Reading an Antibody Interface on Ribosomal Protein bS6, One Mutation at a Time

The target is the small ribosomal subunit protein bS6 from Katanobacteria, possibly a single domain of it. The binder is an antibody Fv, made of a heavy-chain domain (VH) and a light-chain domain (VL).

Target sequence: MCYNHSDMTKQYELLVIGDQEVEESQFIDDVSAVLLDHAAEINKKSVWGLRTLAYPIKKKNQGRYILFEFESKSPKQIEEIVKGLRIIEAILRFSVVSVKSK

Starting design, VH then VL: VH: QVQLVQSGAEVKKPGASVKVSCKASGYILTDPADSWVRQAPGQGLEWMGWIDFLEGPTSYNQKLQGRVTMTTDTSTSTAYMELRSLRSDDTAVYYCARSLDPDFIRFEYWGQGTLVTVSS VL: DIVMTQSPDSLAVSLGERATINCKSSQSLYDSQFQINLLTWYQQKPGQPPKLLIYWASRQASGVPDRFSGSGSGTDFTLTISSLQAEDVAVYYCQSYQDLPVTFGQGTKLEIK

The two are predicted to dock like this:
């Protein structure tokens, strides 16, 4: 008998690089809303500010770096989160990485 | 789950070129950056360079500049590394390695490696 | 280029005992804007590609056993295996990324005593 561990809560990091021209607190709220709409629990937000990119992204030379540490109960929720983030035009790039729990 | 599959081993003579491919499957929906890392027999790891799949910028290890070209084909999720003017000390296992976060290079995924042997 | 120096070059540790591998960089890897250290650890078993263990000096990658931990800041970093298992026999590499090029330590070979 196998217990399905893929249904356990898992820890993730979402790195979001936003357009320098958007208002920072509204951008954070917009990204947070996507996470919360898909039942993620946000544990920490690290607001790193503007940083010159190593190379241009969508013709922008700077980006707003924010790290979200969050929990999610299933890979399906992660797929829905990614779809939601792709709709946000202010995002230049993002990445979602699973990390060690606890 | 991401899987990187590289082209097969090659035997080359000095002065020739080699082109190694790295095909990805099962990707997370992010725009990765690929690096190529080589390892001579019994030696450590040497970063050769990287390329961003989306934007296409490259940066090559200065020790290899002029001899290496990296390209991508986004329609097939394949990266390529070509090393020209081969020398015997280019004998190594060549790995593709992908970082899901191009601004913090940490290689979450590695190909199985491709042995390139350069001998006269 | 950032030079990464590991110590020791090799070590032998008894099963169940602590193994400690050190990595020193020629310049600080601390990024003050991100408040993280840009130091990564890999495990490479014979005939296999490297496997990501630790990133940002101390964060465990997914699927990495709890016995692996990273610590340190600035120029001095440590990989610790709290209770060595037989499957931990490998070569361990630290890696820097603060500026290009990406550089690796020379490797530390870990064996069972």
């Amino acid at each position: 008998m196998c217990y399905n561990h893929s249904d356990m809560t898992k820890q993730y990091e979402l790195l979001v690089i936003g357009d320098q021209e958007v208002e920072e607190s509204q951008f954070i709220d917009d990204v947070s809303a996507v996470l919360l709409d898909h039942a993620a629990e946000i544990n920490k937000k690290s607001v790193w500010g503007l940083r010159t990119l190593a190379y241009p992204i969508k013709k922008k030379n700077q980006g707003r770096y924010i790290l979200f540490e969050f929990e999610s109960k299933s890979p399906k929720q992660i797929e829905e989160i990614v779809k939601g983030l792709r709709i946000i035009e202010a995002i230049l790039r993002f990445s979602v990485v699973s990390v060690k729990s606890k | 789950q991401v899987q990187l599959v590289q082209s097969g081993a090659e035997v080359k003579k000095p002065g020739a070129s080699v082109k190694v491919s790295c095909k990805a499957s099962g990707y997370i929906l992010t725009d990765p950056a690929d690096s190529w890392v080589r390892q001579a027999p019994g030696q450590g790891l040497e970063w050769m360079g990287w390329i961003d799949f989306l934007e296409g910028p490259t940066s090559y290890n200065q020790k290899l500049q002029g001899r290496v070209t990296m390209t991508t084909d986004t329609s097939t999720s394949t990266a390529y590394m070509e090393l020209r003017s081969l020398r015997s000390d280019d004998t190594a296992v060549y790995y593709c390695a992908r970082s899901l976060d191009p601004d913090f290079i940490r290689f979450e995924y590695w190909g199985q490696g491709t042995l390139v042997t350069v001998s006269s | 280029d950032i030079v990464m120096t590991q110590s020791p070059d090799s070590l032998a540790v008894s099963l169940g005992e602590r193994a400690t591998i050190n990595c020193k960089s020629s310049q600080s890897l601390y990024d003050s804007q991100f408040q993280i250290n840009l130091l990564t650890w890999y495990q490479q078993k014979p005939g296999q590609p490297p496997k990501l263990l630790i990133y940002w000096a101390s964060r465990q990658a997914s699927g990495v056993p709890d016995r692996f931990s990273g610590s340190g800041s600035g120029t001095d970093f440590t990989l610790t295996i709290s209770s060595l298992q037989a499957e931990d026999v490998a070569v361990y590499y630290c890696q820097s990324y603060q500026d290009l090029p990406v550089t690796f330590g020379q490797g530390t070979k870990l064996e069972i005593k």

Residues are numbered sequentially along each chain as shown, not by an antibody numbering scheme.

The site on the target is mostly strand surface, including E13, L15, W48, L50, R51, Y65, E69, R93, V97 and S98. Loop residues Y55 to K58, V99 and K100 border it, and R86 comes from a helix. It therefore mixes aromatic and greasy patches with charges of both signs. In the starting design, VH covers Y55, R93 and V97, VL covers R51, E69, S98 and K100, and both chains reach E13 and W48.

Every structure and every effect on binding described here is a model's prediction, and no experiment has confirmed any of them. Each design is compared with the current lead, which at first is the starting design. A design replaces the lead only if it is predicted to bind better.

1. What verdict would you give L to Y at position 29 of VH for binding the target? In the current lead, L29 lies against the target's V82, and its backbone hydrogen-bonds to R86. Result: Neutral; predicted binding is flat, and the lead stays. Y29 still covers V82 and adds I78, but the backbone hydrogen bond to R86 is gone. The gain in aromatic contact may simply offset that loss.

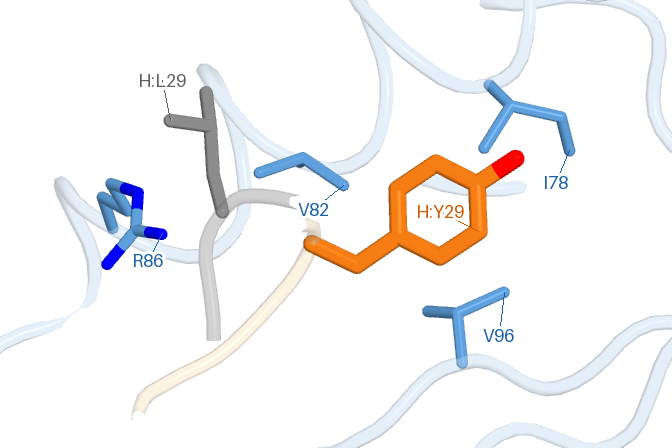
Close-up of L to Y at position 29 of VH, with the old side chain in gray, the new one in orange and target residues I78, V82, R86 and V96 in blue. In every panel, a dashed line is a polar contact in that particular model; the discussion ignores those that don't recur across predictions.

2. I'm sorry to bother you, but could you say whether D to N at position 31 together with A to G at position 61, both in VL, is a favourable change for binding the target? D31 forms a salt bridge with the target's R51, while A61 only grazes K100. Result: No, unfavourable, by prediction; the lead stays. N31 has no steady contact, and G61 grazes K100 as before. Losing the negative charge opposite R51 is a likely cause, though the two mutations are not separated here.

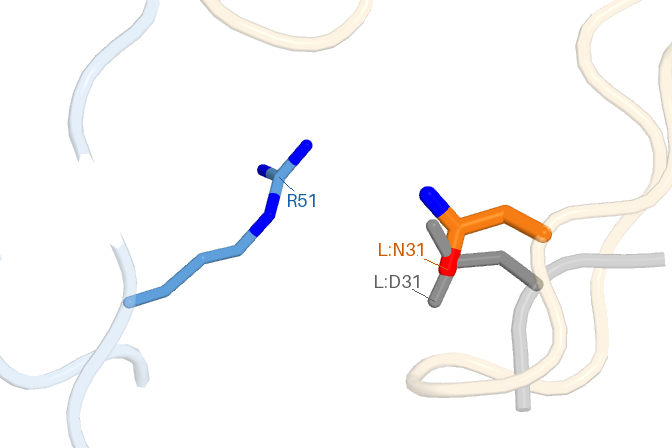
Close-up of D to N at position 31 of VL, with target residue R51.

3. D to R at position 52 of VH: keep or toss, binding-wise? D52 hydrogen-bonds to the target's Y55, lies against it, and forms a salt bridge with R93. Result: Toss; predicted binding worsens, and the lead stays. R52 keeps both contacts with Y55 but not the salt bridge. VH D101 picks up a salt bridge with R93 and contacts with S95, apparently without making up the difference. The likely reason is charge: a positive side chain now sits where a negative one faced R93.

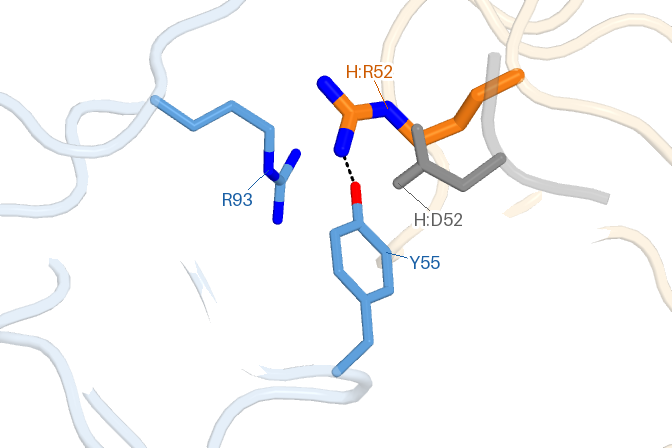
Close-up of D to R at position 52 of VH, with target residues Y55 and R93.

4. Would it be possible for you to tell me how binding shifts, if at all, with the variant carrying D to S at position 101 and F to W at position 104, both in VH? D101 only brushes the target's L15 and S95, whereas F104 sits firmly against L15 and W48. Result: It shifts downward, by prediction, and the lead stays. W104 still covers L15 and W48, and S101 still brushes L15. The contacts hardly change, so they do not explain the loss or show which mutation is responsible.

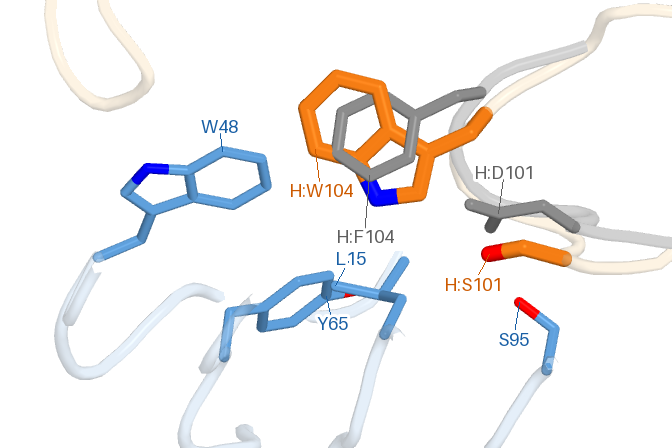
Close-up of F to W at position 104 and D to S at position 101 of VH, with target residues L15, W48, Y65 and S95.

5. Imagine a version of this binder that differs from the current lead only by I to L at position 28 of VH. How would its affinity for the target compare? I28 makes no steady contact with the target. Result: Comparable predicted affinity, roughly unchanged, so the lead stays. L28 merely grazes R86, and neighbouring Y27 now rests on E79. Swapping one greasy side chain for another of the same size at the edge of the site plausibly matters little.

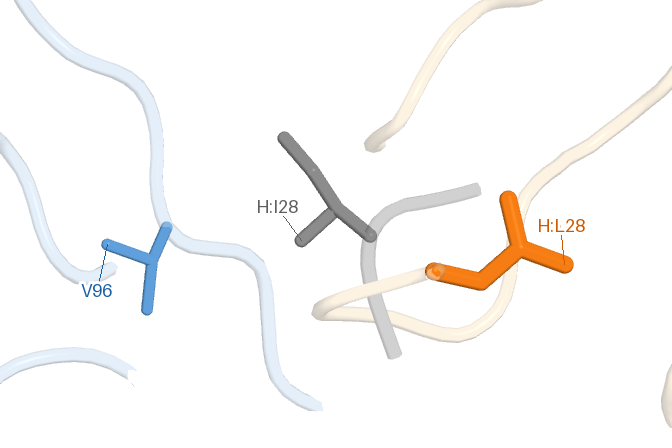
Close-up of I to L at position 28 of VH, with target residue V96.

6. Would the variant with P to R at position 102 of VH be a stronger or a weaker candidate for binding the target? P102 lies against the target's R93. Result: Neither; it seems equivalent in the prediction, and the lead stays. R102 hydrogen-bonds to Y55 and covers Y55, I57 and R93, but VH D52 loses its contacts with Y55. The new arginine also sits close to R93, so like charges may cancel what the longer side chain gains.

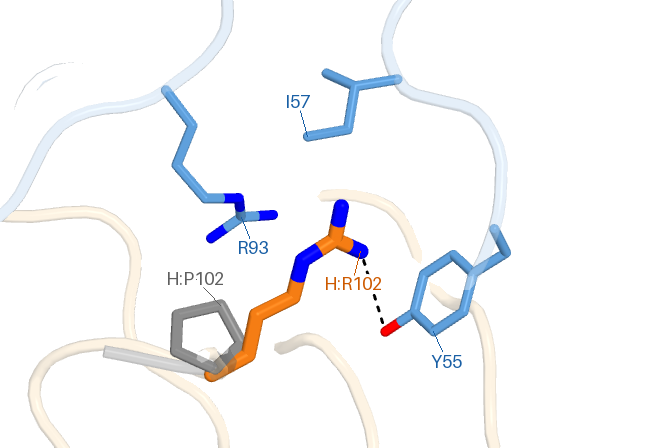
Close-up of P to R at position 102 of VH, with target residues Y55, I57 and R93.

7. What verdict would you give I to V at position 28 of VH for binding the target? The lead still has I28, which has no steady contact. Result: Neutral; predicted binding is flat, and the lead stays. V28 makes no steady contact either, although nearby VH residues Y27, L29 and D101 gain contacts with E79, I78 and S95. As with leucine, trading one greasy side chain for another here seems to carry little weight.

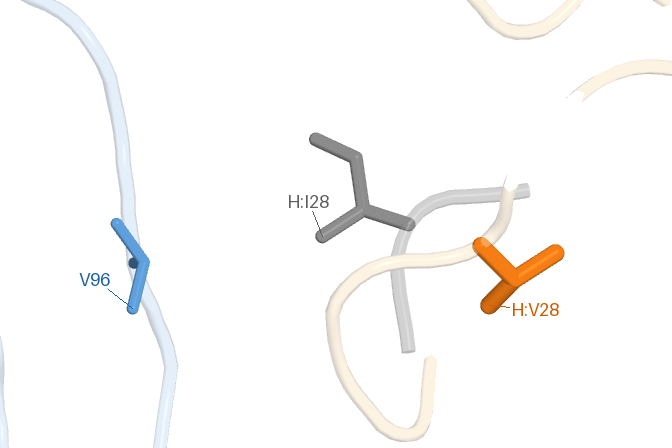
Close-up of I to V at position 28 of VH, with target residue V96.

8. I'm sorry to bother you, but could you say whether L to F at position 100 together with D to Y at position 103, both in VH, is a favourable change for binding the target? L100 rests on the target's V97, and D103 hydrogen-bonds to Y65 and lies against it. Result: Neutral, neither favourable nor harmful, by prediction; the lead stays. F100 leaves V97 and just brushes S95. Y103 keeps its packing with Y65 and gains a hydrogen bond and packing with R51, while VL Q33 loses its packing on R51. Gains and losses look balanced, but the pair cannot be split.

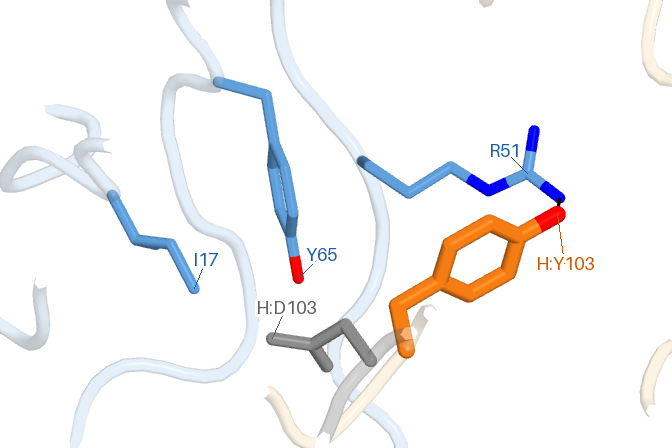
Close-up of D to Y at position 103 of VH, with target residues I17, R51 and Y65.

9. Q to L at position 33 of VL: keep or toss, binding-wise? The Q33 side chain hydrogen-bonds to the target backbone at W48 and L50 and also to R51, which it lies against. Result: Toss; predicted binding worsens, and the lead stays. L33 still covers R51, but all those hydrogen bonds disappear. A leucine side chain cannot hydrogen-bond, which probably accounts for the drop.

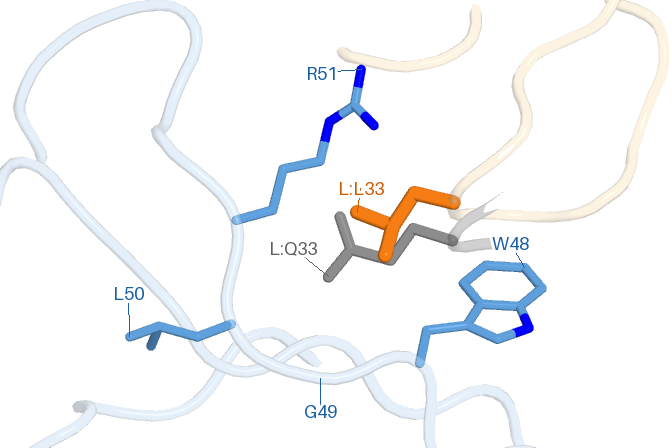
Close-up of Q to L at position 33 of VL, with target residues W48, G49, L50 and R51.

10. Would it be possible for you to tell me how binding shifts, if at all, with the variant carrying D to S at position 31 and Y to F at position 55, both in VL? D31 pairs with the target's R51 in a salt bridge. Y55 hydrogen-bonds to E13 and covers E13 and V99. Result: It shifts downward, by prediction, and the lead stays. S31 has no steady contact, F55 only skims E13 and V99, and Q33 loses its side-chain hydrogen bonds. Serine lacks the charge for R51 and phenylalanine lacks the hydroxyl, so either mutation could contribute.

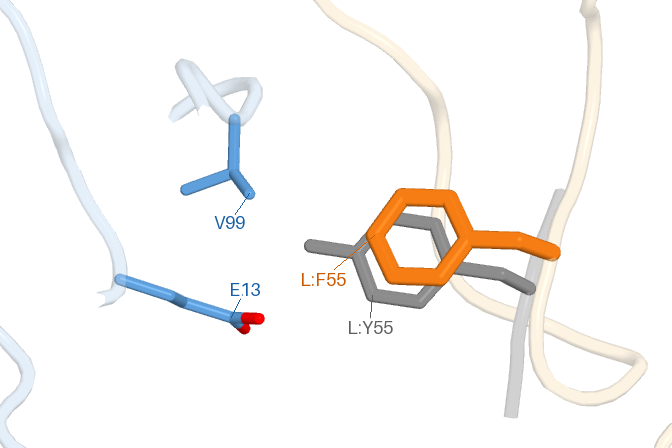
Close-up of Y to F at position 55 of VL, with target residues E13 and V99.

11. Imagine a version of this binder that differs from the current lead only by P to V at position 57 of VH and F to H at position 34 of VL. How would its affinity for the target compare? P57 rests on the target's Y55. F34 lies against W48, R51 and Y65, and its backbone hydrogen-bonds to W48. Result: Much lower predicted affinity than the reference, so the lead stays. The model places neither new side chain reliably, so no new contacts can be read. Histidine is more polar than phenylalanine and may suit this aromatic spot poorly, but this design alone cannot assign the blame.

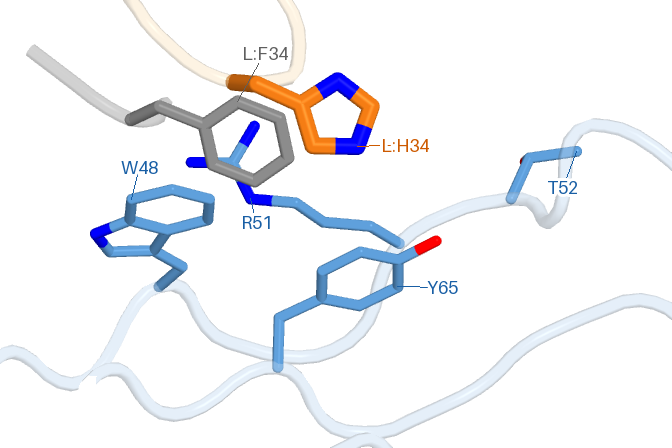
Close-up of F to H at position 34 of VL, with target residues W48, R51, T52 and Y65.

12. Would the variant with P to Y at position 32 of VH be a stronger or a weaker candidate for binding the target? P32 makes no steady contact with the target. Result: Stronger, it seems, by prediction, and it becomes the current lead, so Y32 is carried forward. Y32 itself only brushes R93, and VL Y55 even loses its packing on V99. The listed contacts do not explain the gain.

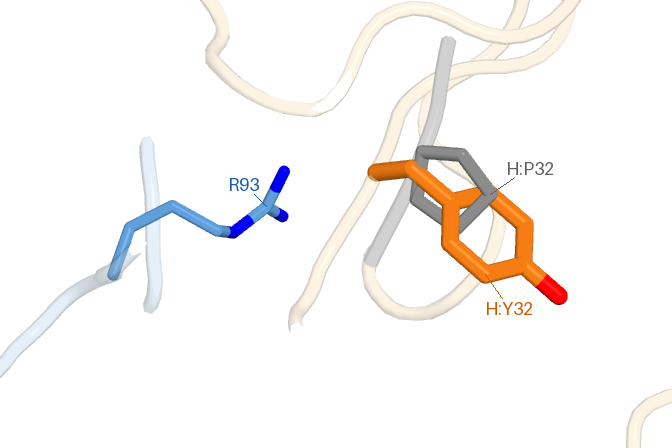
Close-up of P to Y at position 32 of VH, with target residue R93.

13. What verdict would you give P to V at position 57 of VH for binding the target, now without any change in VL? P57 still rests on the target's Y55. Result: Favourable; predicted binding goes up, and V57 joins Y32 in the new lead. V57 keeps the contact with Y55, and VH E55 now lies against Y55 too, which may help. Since this mutation is favourable alone, the steep loss in design 11 most likely came from F to H at position 34 of VL, although the lead has changed since then.

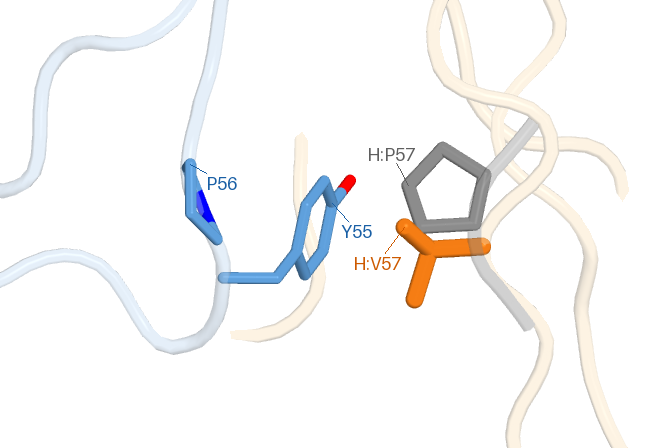
Close-up of P to V at position 57 of VH, with target residues Y55 and P56.

14. I'm sorry to bother you, but could you say whether E to D at position 108 of VH together with P to T at position 101 of VL is a favourable change for binding the target? Neither E108 nor P101 has a steady contact with the target. Result: Yes, favourable, by prediction; both mutations are carried forward in the new lead. D108 just grazes V97, and T101 touches nothing steadily. The contacts do not explain the gain, and the two mutations are never tested apart.

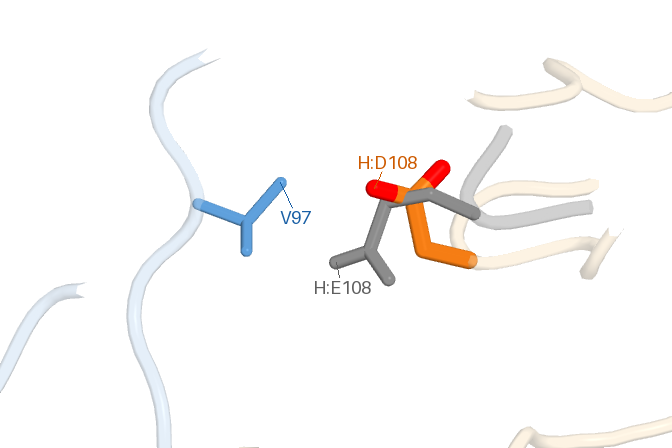
Close-up of E to D at position 108 of VH, with target residue V97.

15. F to Y at position 34 of VL: keep or toss, binding-wise? In the current lead, F34 lies against the target's W48, R51 and Y65. Result: Toss; predicted binding worsens by a wide margin, and the lead stays. Y34 keeps all three contacts and even adds a hydrogen bond to R51, but VL Q33 loses its hydrogen bond to the L50 backbone and VH P102 loses R93. The added hydroxyl may be unwelcome here, which would also fit the poor showing of the more polar histidine.

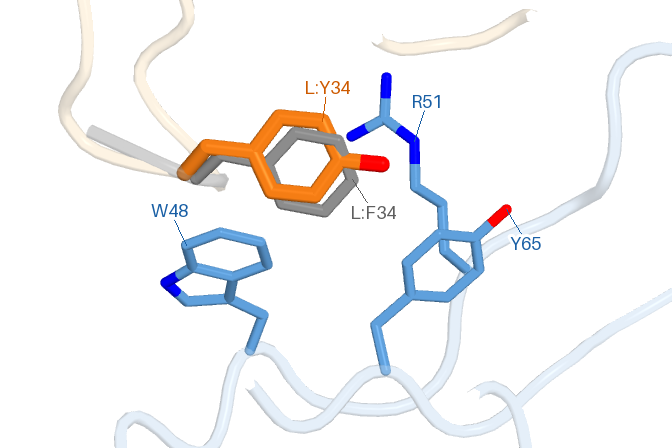
Close-up of F to Y at position 34 of VL, with target residues W48, R51 and Y65.

16. Would it be possible for you to tell me how binding shifts, if at all, with the variant carrying F to P at position 53 of VH and Q to Y at position 98 of VL? Neither F53 nor Q98 contacts the target steadily. Result: It doesn't shift, by prediction, and the lead stays. P53 and Y98 make no steady contact either. Elsewhere, VL S62 loses its hydrogen bond to S98, and VH D101 replaces P102 against R93. Distance from the target is the simplest explanation for the small effect.

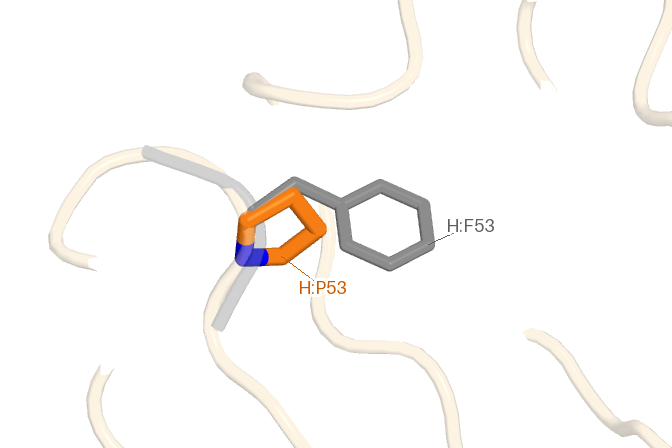
Close-up of F to P at position 53 of VH, where no target residue is close enough to be drawn.

17. Imagine a version of this binder that differs from the current lead only by S to N at position 62 of VL. How would its affinity for the target compare? S62 hydrogen-bonds to the target's S98 and lies against S98 and V99. Result: Comparable predicted affinity, roughly unchanged, so the lead stays. N62 repeats every one of those contacts. Both side chains are small and polar, which plausibly makes them interchangeable here.

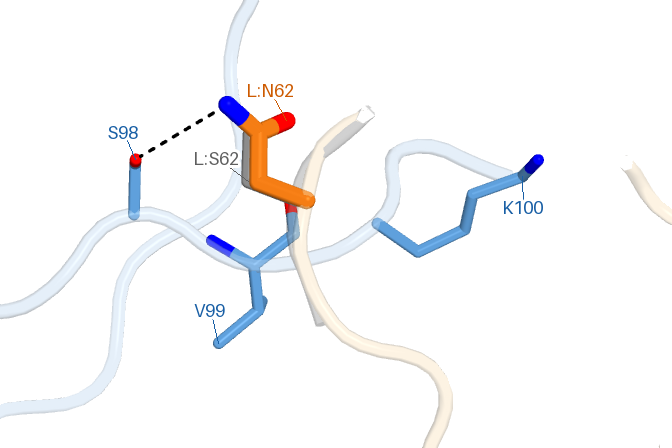
Close-up of S to N at position 62 of VL, with target residues S98, V99 and K100.

18. Would the variant with F to V at position 104 of VH and R to L at position 59 of VL be a stronger or a weaker candidate for binding the target? F104 covers the target's L15, W48 and Y65, while R59 forms salt bridges with E13 and E69. Result: Weaker, it seems, by prediction, and the lead stays. V104 only grazes L15, and L59 only grazes E13. VH D103 gains a salt bridge with R51, evidently not enough to compensate. Lost aromatic surface and lost positive charge are both plausible causes, and they cannot be separated.

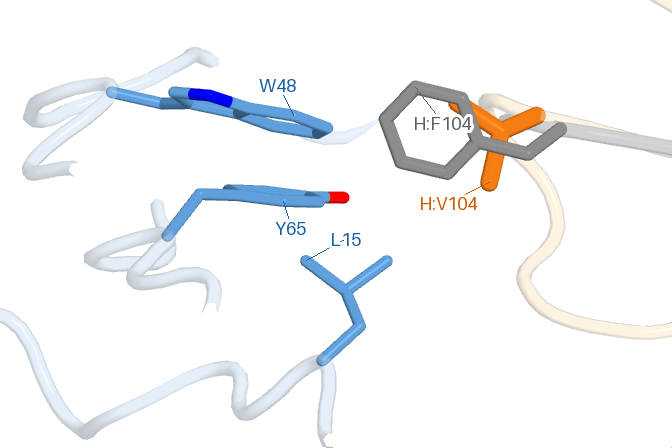
Close-up of F to V at position 104 of VH, with target residues L15, W48 and Y65.

The overall best is therefore the lead set by design 14. It carries P to Y at position 32, P to V at position 57 and E to D at position 108 in VH, and P to T at position 101 in VL. It is predicted to bind far better than the starting design, through an interface the model places confidently.

Best design, VH then VL: VH: QVQLVQSGAEVKKPGASVKVSCKASGYILTDYADSWVRQAPGQGLEWMGWIDFLEGVTSYNQKLQGRVTMTTDTSTSTAYMELRSLRSDDTAVYYCARSLDPDFIRFDYWGQGTLVTVSS VL: DIVMTQSPDSLAVSLGERATINCKSSQSLYDSQFQINLLTWYQQKPGQPPKLLIYWASRQASGVPDRFSGSGSGTDFTLTISSLQAEDVAVYYCQSYQDLTVTFGQGTKLEIK

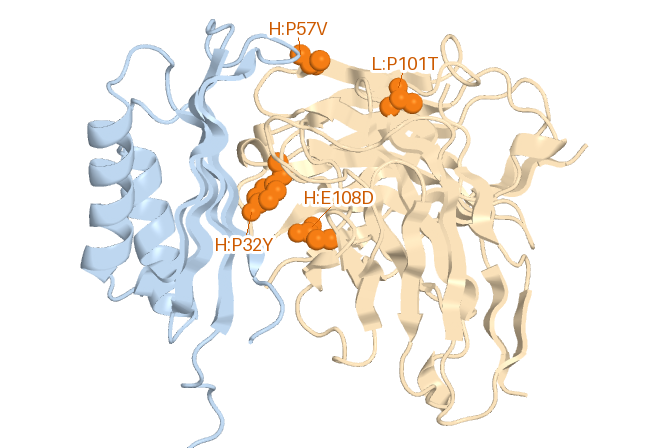
The whole final complex, with the target in pale blue, the binder in pale orange and the side chains that differ from the start shown as orange spheres.

What does this target want from a binder? The predictions favor matching its charges. Position 52 of VH should stay negative, because D52 faces R93 and arginine there is predicted to weaken binding. Position 31 of VL probably wants D opposite R51, since both designs that remove it do worse, though each carries a second mutation. R59 of VL, between E13 and E69, probably needs its positive charge, with the same caution.

The clearest demand is at position 34 of VL, where F lies among W48, R51 and Y65. Both histidine and tyrosine come with large predicted losses, so a plain aromatic ring is favored and added polarity is best avoided. Position 33 of VL needs a side chain that can hydrogen-bond to the strand backbone, as Q does and L cannot. At position 104 of VH, F covers L15 and W48. Designs with W or V there do worse, but always alongside another mutation, so keeping F is the cautious choice.

Next to Y55, V is favored over P at position 57 of VH. Other positions look tolerant: 28, 29 and 102 of VH accept the single changes tried, and 62 of VL accepts S or N. The gains from Y32, and from D108 with T101, show that residues with little or no direct contact can still matter in the predictions, for reasons the contacts leave open.